Researcher: The target is a TerB family tellurite resistance protein from Aliarcobacter cryaerophilus: MFLGFLTNDEKKAFLGLAYQIAMIDGEFHEEEKAMMSYYEYESGISLGEEKNEDIKLLSSRIKGQNRVYCMIELLSLAFSDSDYSEDEQKLIGTISAEFNLNEKTIQYLIEWLDRQNKLTKEITDFAKEYQK

The starting design is a 66-residue minibinder: QASKEEVIQMLRKAMERIARRAREAIAEIEEEGGEDDEDEIEAIRKEANRLYDKYWKLLQIVLASN

Predicted structure:
């Protein structure tokens, strides 16, 4: 959704950041594979050498308001499995510091994602009840 | 670069895995027994539904794309 705001160079940097979040525990689980496949499809770009690049260097390639769009997509990825792990929180913290996004902003983005998920659930629950 | 059909398959596979893991976890709890089974089972269903709906939403976006 928000990847459309990024330049091609910023999309490449995002894919590198996303890959490193997905691989934080050393395994590429089916859920993270699906998310990465979706990101490559949506962006029209394949993950390249960015998967091995330094997090701070990748983060520095994303500019201005696109840092917010990038961060919300990375947070969405971090919530794509059961728990927001301590290792994921550390990695997000490193990226947010490079983006100059303070803790209050990160909390706002997390709360915004939660509201969007609840709106999605409202429609899916309504549809399920309608068919009963 | 992933094709539309590859992404659809990956999203469906993730959804199926989420549903399967929830069923297996619930079955394991019911087999072992316990007085708080209903609360634990409901928590598993709630989390599985959250994850399933997330991937379902992405799947709808991809299906609607050209």
């Amino acid at each position: 959704m928000f990847l459309g705001f990024l330049t091609n160079d910023e999309k490449k940097a995002f894919l590198g950041l996303a890959y490193q979040i997905a691989m934080i525990d050393g395994e590429f689980h089916e859920e993270e594979k699906a998310m990465m496949s979706y990101y490559e499809y949506e962006s029209g770009i394949s993950l390249g050498e960015e998967k091995n690049e330094d997090i701070k260097l990748l983060s520095s390639r994303i500019k201005g308001q696109n840092r917010v769009y990038c961060m919300i997509e990375l947070l969405s990825l971090a919530f794509s499995d059961s728990d927001y792990s301590e290792d994921e929180q550390k990695l997000i913290g490193t990226i947010s510091a490079e983006f100059n996004l303070n803790e209050k902003t990160i909390q706002y983005l997390i709360e915004w994602l939660d509201r969007q998920n609840k709106l999605t659930k409202e429609i899916t629950d309504f549809a399920k009840e309608y068919q009963k | 670069q992933a094709s539309k059909e590859e992404v659809i398959q990956m999203l469906r596979k993730a959804m199926e895995r989420i549903a399967r893991r929830a069923r297996e976890a619930i079955a394991e709890i019911e087999e072992e027994g316990g007085e708080d089974d209903e609360d634990e089972i409901e928590a598993i269903r709630k989390e599985a539904n959250r994850l399933y709906d997330k991937y379902w939403k992405l799947l709808q976006i991809v299906l609607a794309s050209n």

Where does it sit?

Modeller: Its two helices lie against target residues His29 to Ser46, Ser76 to Asp83, and Asn117 to Lys128. All structures and binding outcomes here are computed, not measured.

Researcher: The first trial makes Gln1→Ser, Lys4→Ile, Leu58→Val and Val62→Ile. On the target, Gln1 contacts Gly44 and Ser46, while the others cover Met35, Tyr38 and Tyr41. What happens?

Modeller: Predicted affinity decreases sharply from that of the parent, meaning the best design so far. No reliable binding arrangement emerges, so contacts cannot identify a cause.

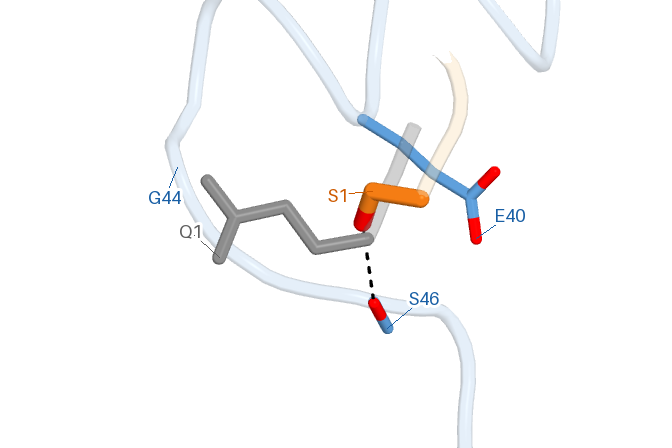
Gln1→Ser near target Gly44 and Ser46, with the old side chain gray, the new one orange and target residues blue. Here and below, any dashes link polar atoms that lie close in one sampled model; the text goes by what most predictions agree on, which may be fewer bonds.

Researcher: What about Ala2→Lys, Arg21→Gln, Arg50→Tyr and Val62→Leu? Ala2 grazes target Ser37 and Tyr41, Arg21 pairs with target Glu31, Arg50 hydrogen-bonds to target Phe79's backbone, and Val62 meets target Tyr38 and Tyr41.

Modeller: They are expected to hurt badly. The binder's placement becomes uncertain; losing both arginines' polar contacts may contribute.

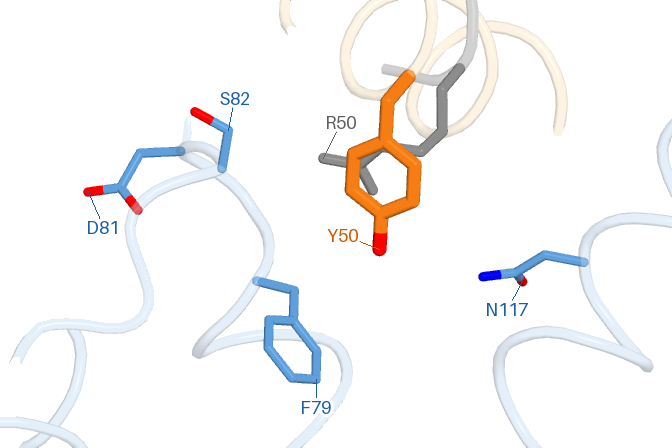
Arg50→Tyr near target Phe79, Asp81, Ser82 and Asn117.

Researcher: And Val7→Gln with Tyr55→Val? Val7 rests against target Ser37, Tyr38 and Tyr41. Tyr55 covers target Glu31, Ala34 and Met35, hydrogen-bonding to the backbones of Glu31 and Ser80.

Modeller: Predicted affinity decreases steeply, leaving no dependable model of the complex. Both changes plausibly remove nonpolar packing.

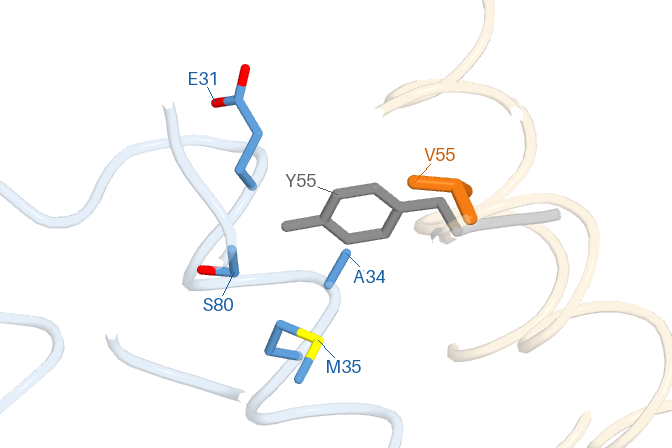
Tyr55→Val overlaid on the parent's pose, by target Glu31, Ala34 and Met35.

Researcher: Suppose Gln1→Ser, at the contact with target Gly44 and Ser46, accompanies Tyr55→Phe at that same tyrosine site?

Modeller: The pair is expected to help, and becomes the parent. Ser1 keeps the backbone hydrogen bond to target Ser46. Phe55 gives up the hydrogen bonds but still covers target Glu31, Ala34 and Met35. Perhaps the ring matters more than its hydroxyl, which is costly to bury, though neither change is isolated.

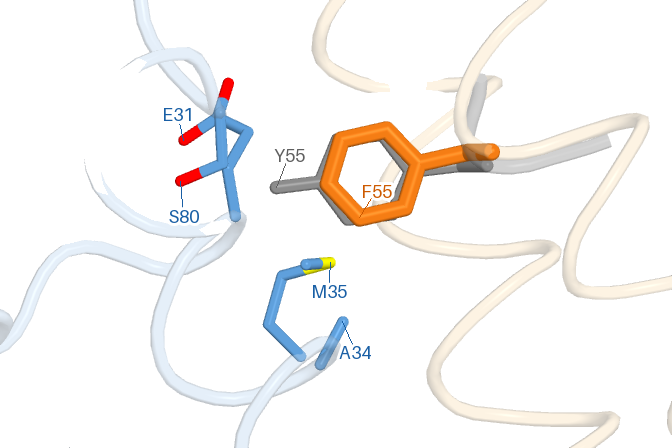
Tyr55→Phe among target Glu31, Ala34, Met35 and Ser80.

Researcher: Next come Leu58→Phe and Val62→Gln. Leu58 touches target Met35 and Tyr38; Val62 touches target Tyr38 and Tyr41.

Modeller: Predicted affinity decreases greatly, and the binder cannot be placed confidently. Added bulk or polarity may disturb the fit against those tyrosines.

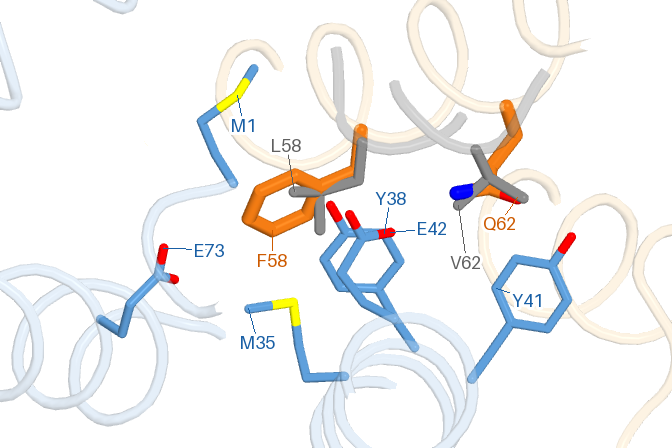
Leu58→Phe and Val62→Gln near target Met35, Tyr38 and Tyr41.

Researcher: How do Met10→Val and Arg50→Leu fare? Met10 lies across target Lys33, Ala34 and Ser37, and Arg50 bonds to the target backbone at Phe79 and Asp81.

Modeller: Predicted affinity is about unchanged, so the parent stays. Val10 retains only target Ala34, while Leu50 leans on target Lys118 and Lys121. Gains and losses may cancel.

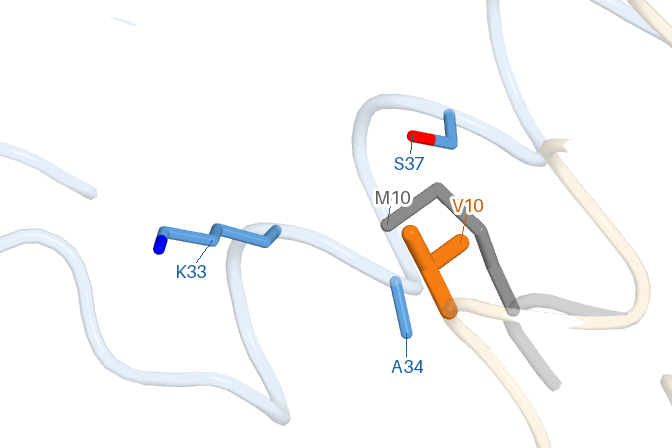
Met10→Val beside target Lys33, Ala34 and Ser37.

Researcher: What of Phe55→Trp and Ile61→Glu? Phe55 covers target Glu31, Ala34 and Met35; Ile61 touches target Met1.

Modeller: They are expected to hurt severely, with no trustworthy pose. Tryptophan may be too large, or glutamate may dislike a nonpolar neighbour.

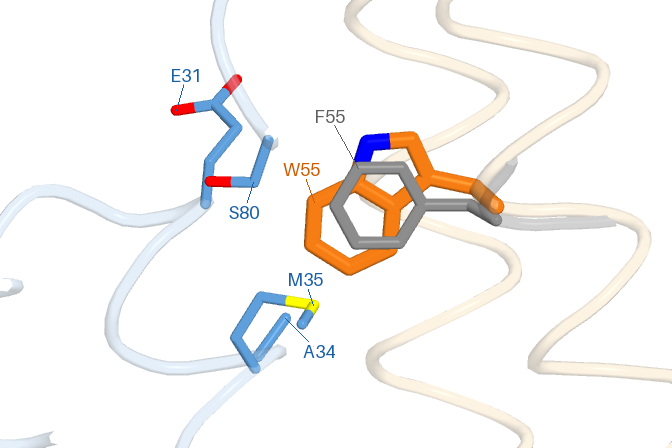
Phe55→Trp among target Glu31, Ala34, Met35 and Ser80.

Researcher: Consider Ala2→Pro, Ala19→Leu, Ala25→Lys and Arg50→Leu. Ala2 skims target Ser37, Glu40 and Tyr41, the other alanines lack stable target contacts, and Arg50 has those backbone bonds.

Modeller: Predicted affinity increases, and all four carry forward. Pro2 settles against the three residues alanine skimmed, and Leu50 meets target Lys118 and Lys121. Leu19 makes no lasting contact, Lys25 grazes target Ser82, and binder Arg17 gains a hydrogen bond to target His29. Proline's rigid ring may help seat the binder's tip.

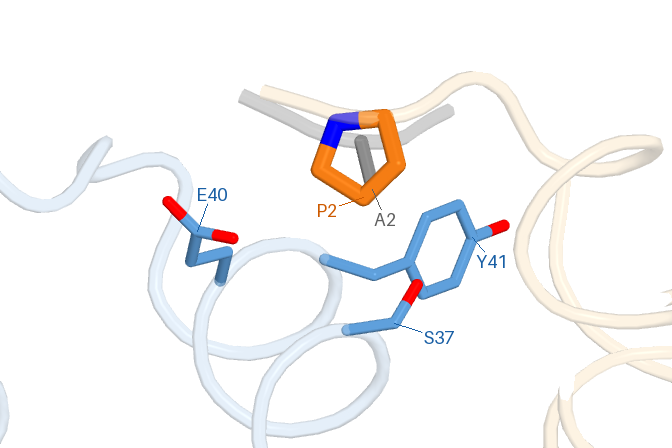
Ala2→Pro beside target Ser37, Glu40 and Tyr41.

Researcher: And Phe55→Ile with Asn66→Gly? Phe55 now contacts target Glu31, Ala34, Met35 and Ser80; Asn66 brushes target Tyr41.

Modeller: Predicted affinity decreases sharply. Ile55 reaches only target Met35, and Gly66 holds no contact. A branched side chain probably cannot fill the ring's space.

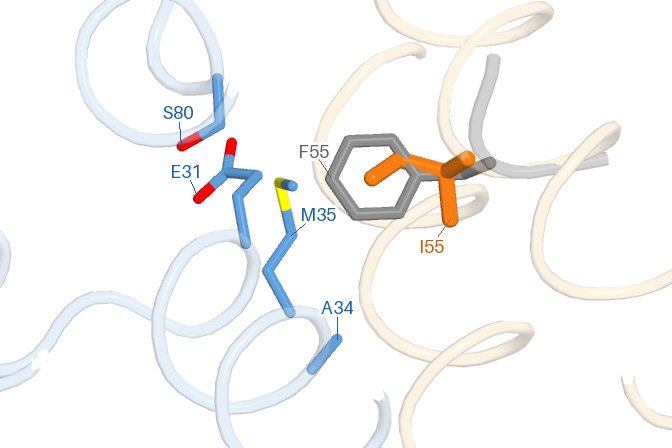
Phe55→Ile with target Glu31, Ala34, Met35 and Ser80.

Researcher: What about the reversals Pro2→Ala and Leu50→Arg? Pro2 sits on target Ser37, Glu40 and Tyr41, and Leu50 on target Lys118 and Lys121.

Modeller: They are expected to hurt. Ala2 makes only glancing contact, and Arg50 trades the lysines for target Phe79's backbone. So Pro2, Leu50 or both contribute, probably through packing.

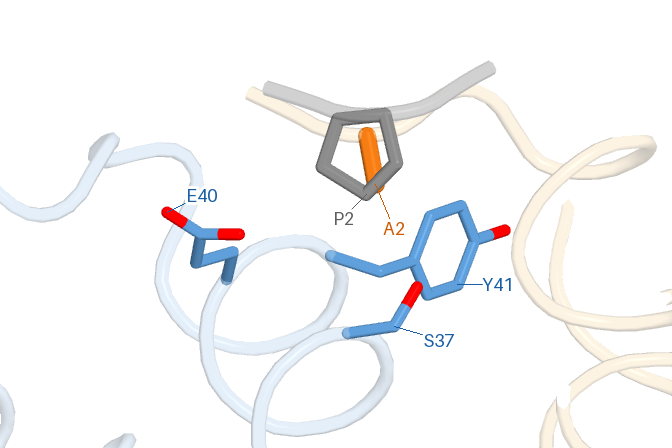
Pro2→Ala beside target Ser37, Glu40 and Tyr41.

Researcher: Take Arg17→Leu and Asn49→Trp. Arg17 bonds to target His29, touches Glu30 and forms a salt bridge with Glu31; binder Asn49 hardly reaches target Lys121.

Modeller: The pair is expected to hurt greatly. Leu17 keeps only target Glu30. Trp49 contacts target Lys121 and Thr124, but binder Leu50 loses both lysines. Removing a positive charge from an acidic patch is one likely cost.

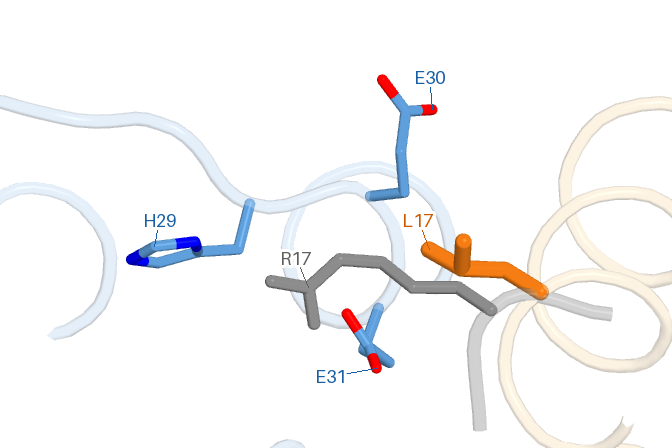
Arg17→Leu near target His29, Glu30 and Glu31.

Researcher: Another trial combines Met10→Thr, Arg17→Tyr, Leu50→Tyr and Phe55→Asn. The old residues occupy the target patches around Lys33, Glu30, Lys121 and Met35, respectively.

Modeller: Predicted affinity decreases steeply. Thr10 keeps methionine's partners and Tyr50 bonds to target Asn117, but Tyr17 lacks arginine's hydrogen bond and salt bridge, and Asn55 merely grazes target Ala34. The lost charge and ring are plausible causes.

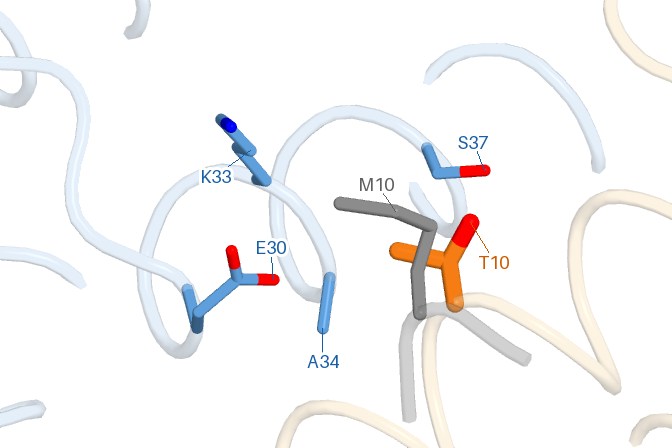
Met10→Thr near target Lys33, Ala34 and Ser37.

Researcher: How about Ser1→Asp, Pro2→Val, Phe55→Trp and Lys57→Leu? Their respective target partners include Ser46, Tyr41, Met35 and Thr120.

Modeller: Together they are expected to hurt badly. Asp1, Trp55 and Leu57 keep their contacts, and Trp55 adds a bond to target Ser80's backbone. However, Val2 loses target Tyr41, binder Arg17 loses target His29, and binder Lys54 loses target Met35. The larger ring may displace neighbours, but the contacts do not clearly explain so large a drop.

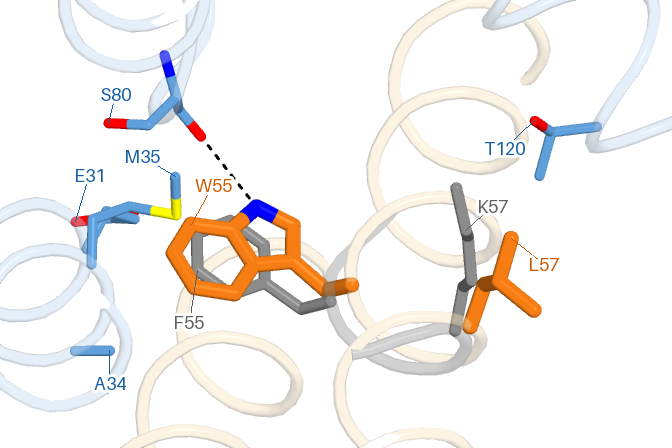
Phe55→Trp and Lys57→Leu with target Met35, Ser80 and Thr120.

Researcher: What follows from Met10→His and Lys13→Phe? Met10 spans target Lys33, Ala34 and Ser37, while Lys13 brushes target Glu30.

Modeller: Predicted affinity decreases greatly. The rings may fit poorly, but without a credible complex that remains a guess.

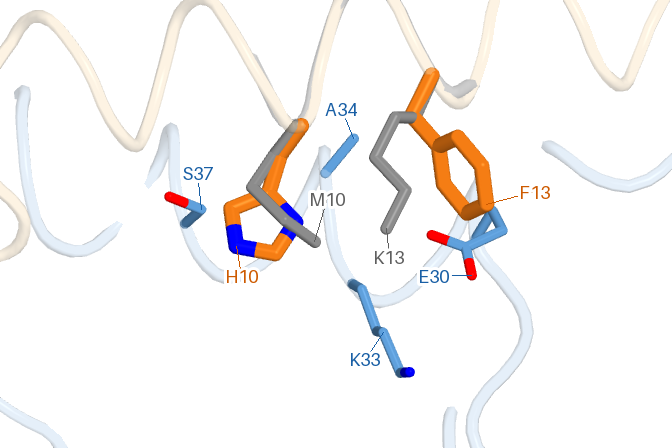
Met10→His and Lys13→Phe overlaid on the parent's pose, by target Glu30, Lys33 and Ser37.

Researcher: And Met10→Asp with Lys13→Ala, starting from those same contacts?

Modeller: Predicted affinity increases, making this the parent. Asp10 keeps the packing and adds a salt bridge to target Lys33 and a hydrogen bond to target Ser37. Ala13 still brushes target Glu30, which now pairs with binder Arg17. Better charge matching is the likely reason, though the two changes cannot be separated.

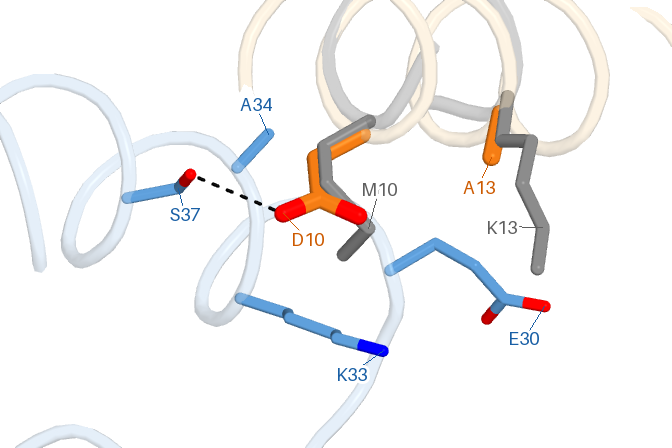
Met10→Asp and Lys13→Ala near target Glu30, Lys33 and Ser37.

Researcher: What about Lys4→Gly and Lys54→Gly? Lys4 rests on target Tyr41; Lys54 touches target Met35 and hydrogen-bonds to target Ser76's backbone and side chain.

Modeller: They are expected to hurt severely, and the binding mode is unresolved. Glycine removes those side chains and may also loosen both helices.

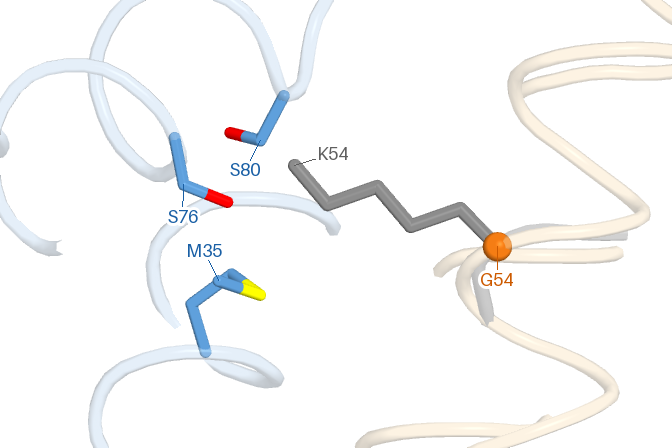
Lys54→Gly overlaid on the parent's pose, by target Met35, Ser76 and Ser80.

Researcher: Next are Leu51→Val, Asp53→Val, Lys54→Glu and Val62→Leu. Leu51 touches target Ser80 and Ser82, and Asp53 pairs with target Lys121 and Lys128, close to Asp125. Binder Lys54 holds target Ser76, and Val62 the two target tyrosines.

Modeller: Predicted affinity decreases sharply, with no convincing placement. Lost salt bridges and the reversed charge could both matter.

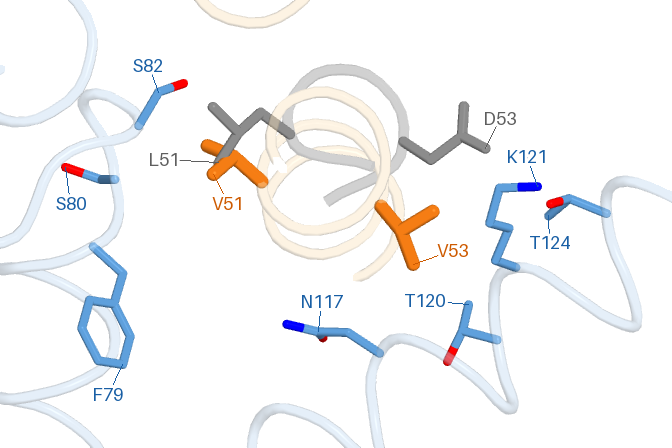
Asp53→Val and Leu51→Val near target Ser80, Ser82 and Lys121.

Researcher: And Ala13→Phe, Arg17→Tyr, Leu51→Ser and Lys54→Arg? Ala13 skims target Glu30, Arg17 engages target His29 through Glu31, and the other two hold those target serines.

Modeller: They are expected to hurt greatly. The binder shifts, Tyr17 touches target Glu30 and Glu31 without salt bridges, and the other three make only faint contact. Arg54 lacks the bonds to target Ser76, suggesting that positive charge alone may not replace lysine.

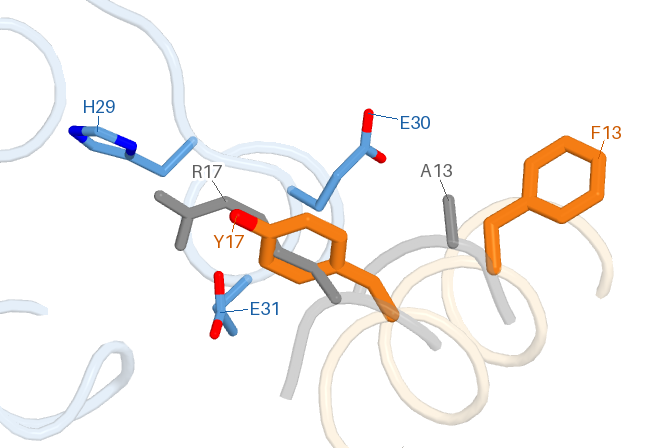
Arg17→Tyr and Ala13→Phe near target His29, Glu30 and Glu31.

Researcher: Which design is best overall?

Modeller: The one carrying Gln1→Ser, Ala2→Pro, Met10→Asp, Lys13→Ala, Ala19→Leu, Ala25→Lys, Arg50→Leu and Tyr55→Phe. Its interface is confidently modelled, and predicted affinity increases greatly over the start: SPSKEEVIQDLRAAMERILRRAREKIAEIEEEGGEDDEDEIEAIRKEANLLYDKFWKLLQIVLASN

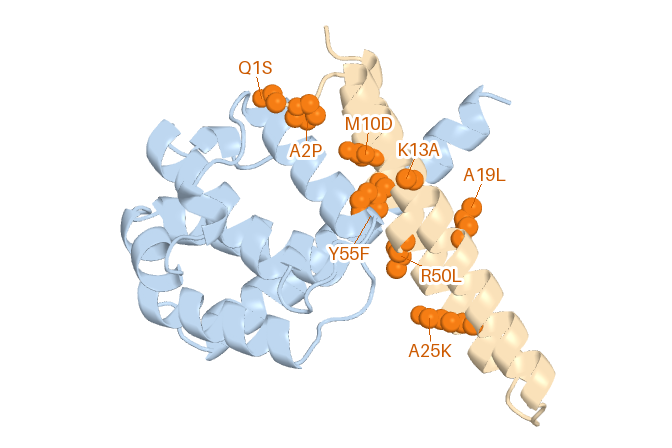
The final complex, with the target pale blue, the binder pale orange and changed side chains as orange spheres.

Researcher: What does this target want from a binder?

Modeller: The predictions favor a nonpolar centre: Phe55 against target Ala34 and Met35, with the binder's aliphatic Val7, Leu58 and Val62 along target Tyr38 and Tyr41. Binder Pro2 and Leu50 extend the packing. Around it they favor matched polar groups: Asp10 for target Lys33 and Ser37, Arg17 for target His29 through Glu31, Asp53 for target Lys121 and Lys128, and Lys54 for target Ser76.

They disfavor replacing binder Phe55 with tryptophan or a nonaromatic residue, giving up Arg17 or Lys54, and reshaping Leu58 or Val62. Every trial combines changes, so each single-position preference remains an inference.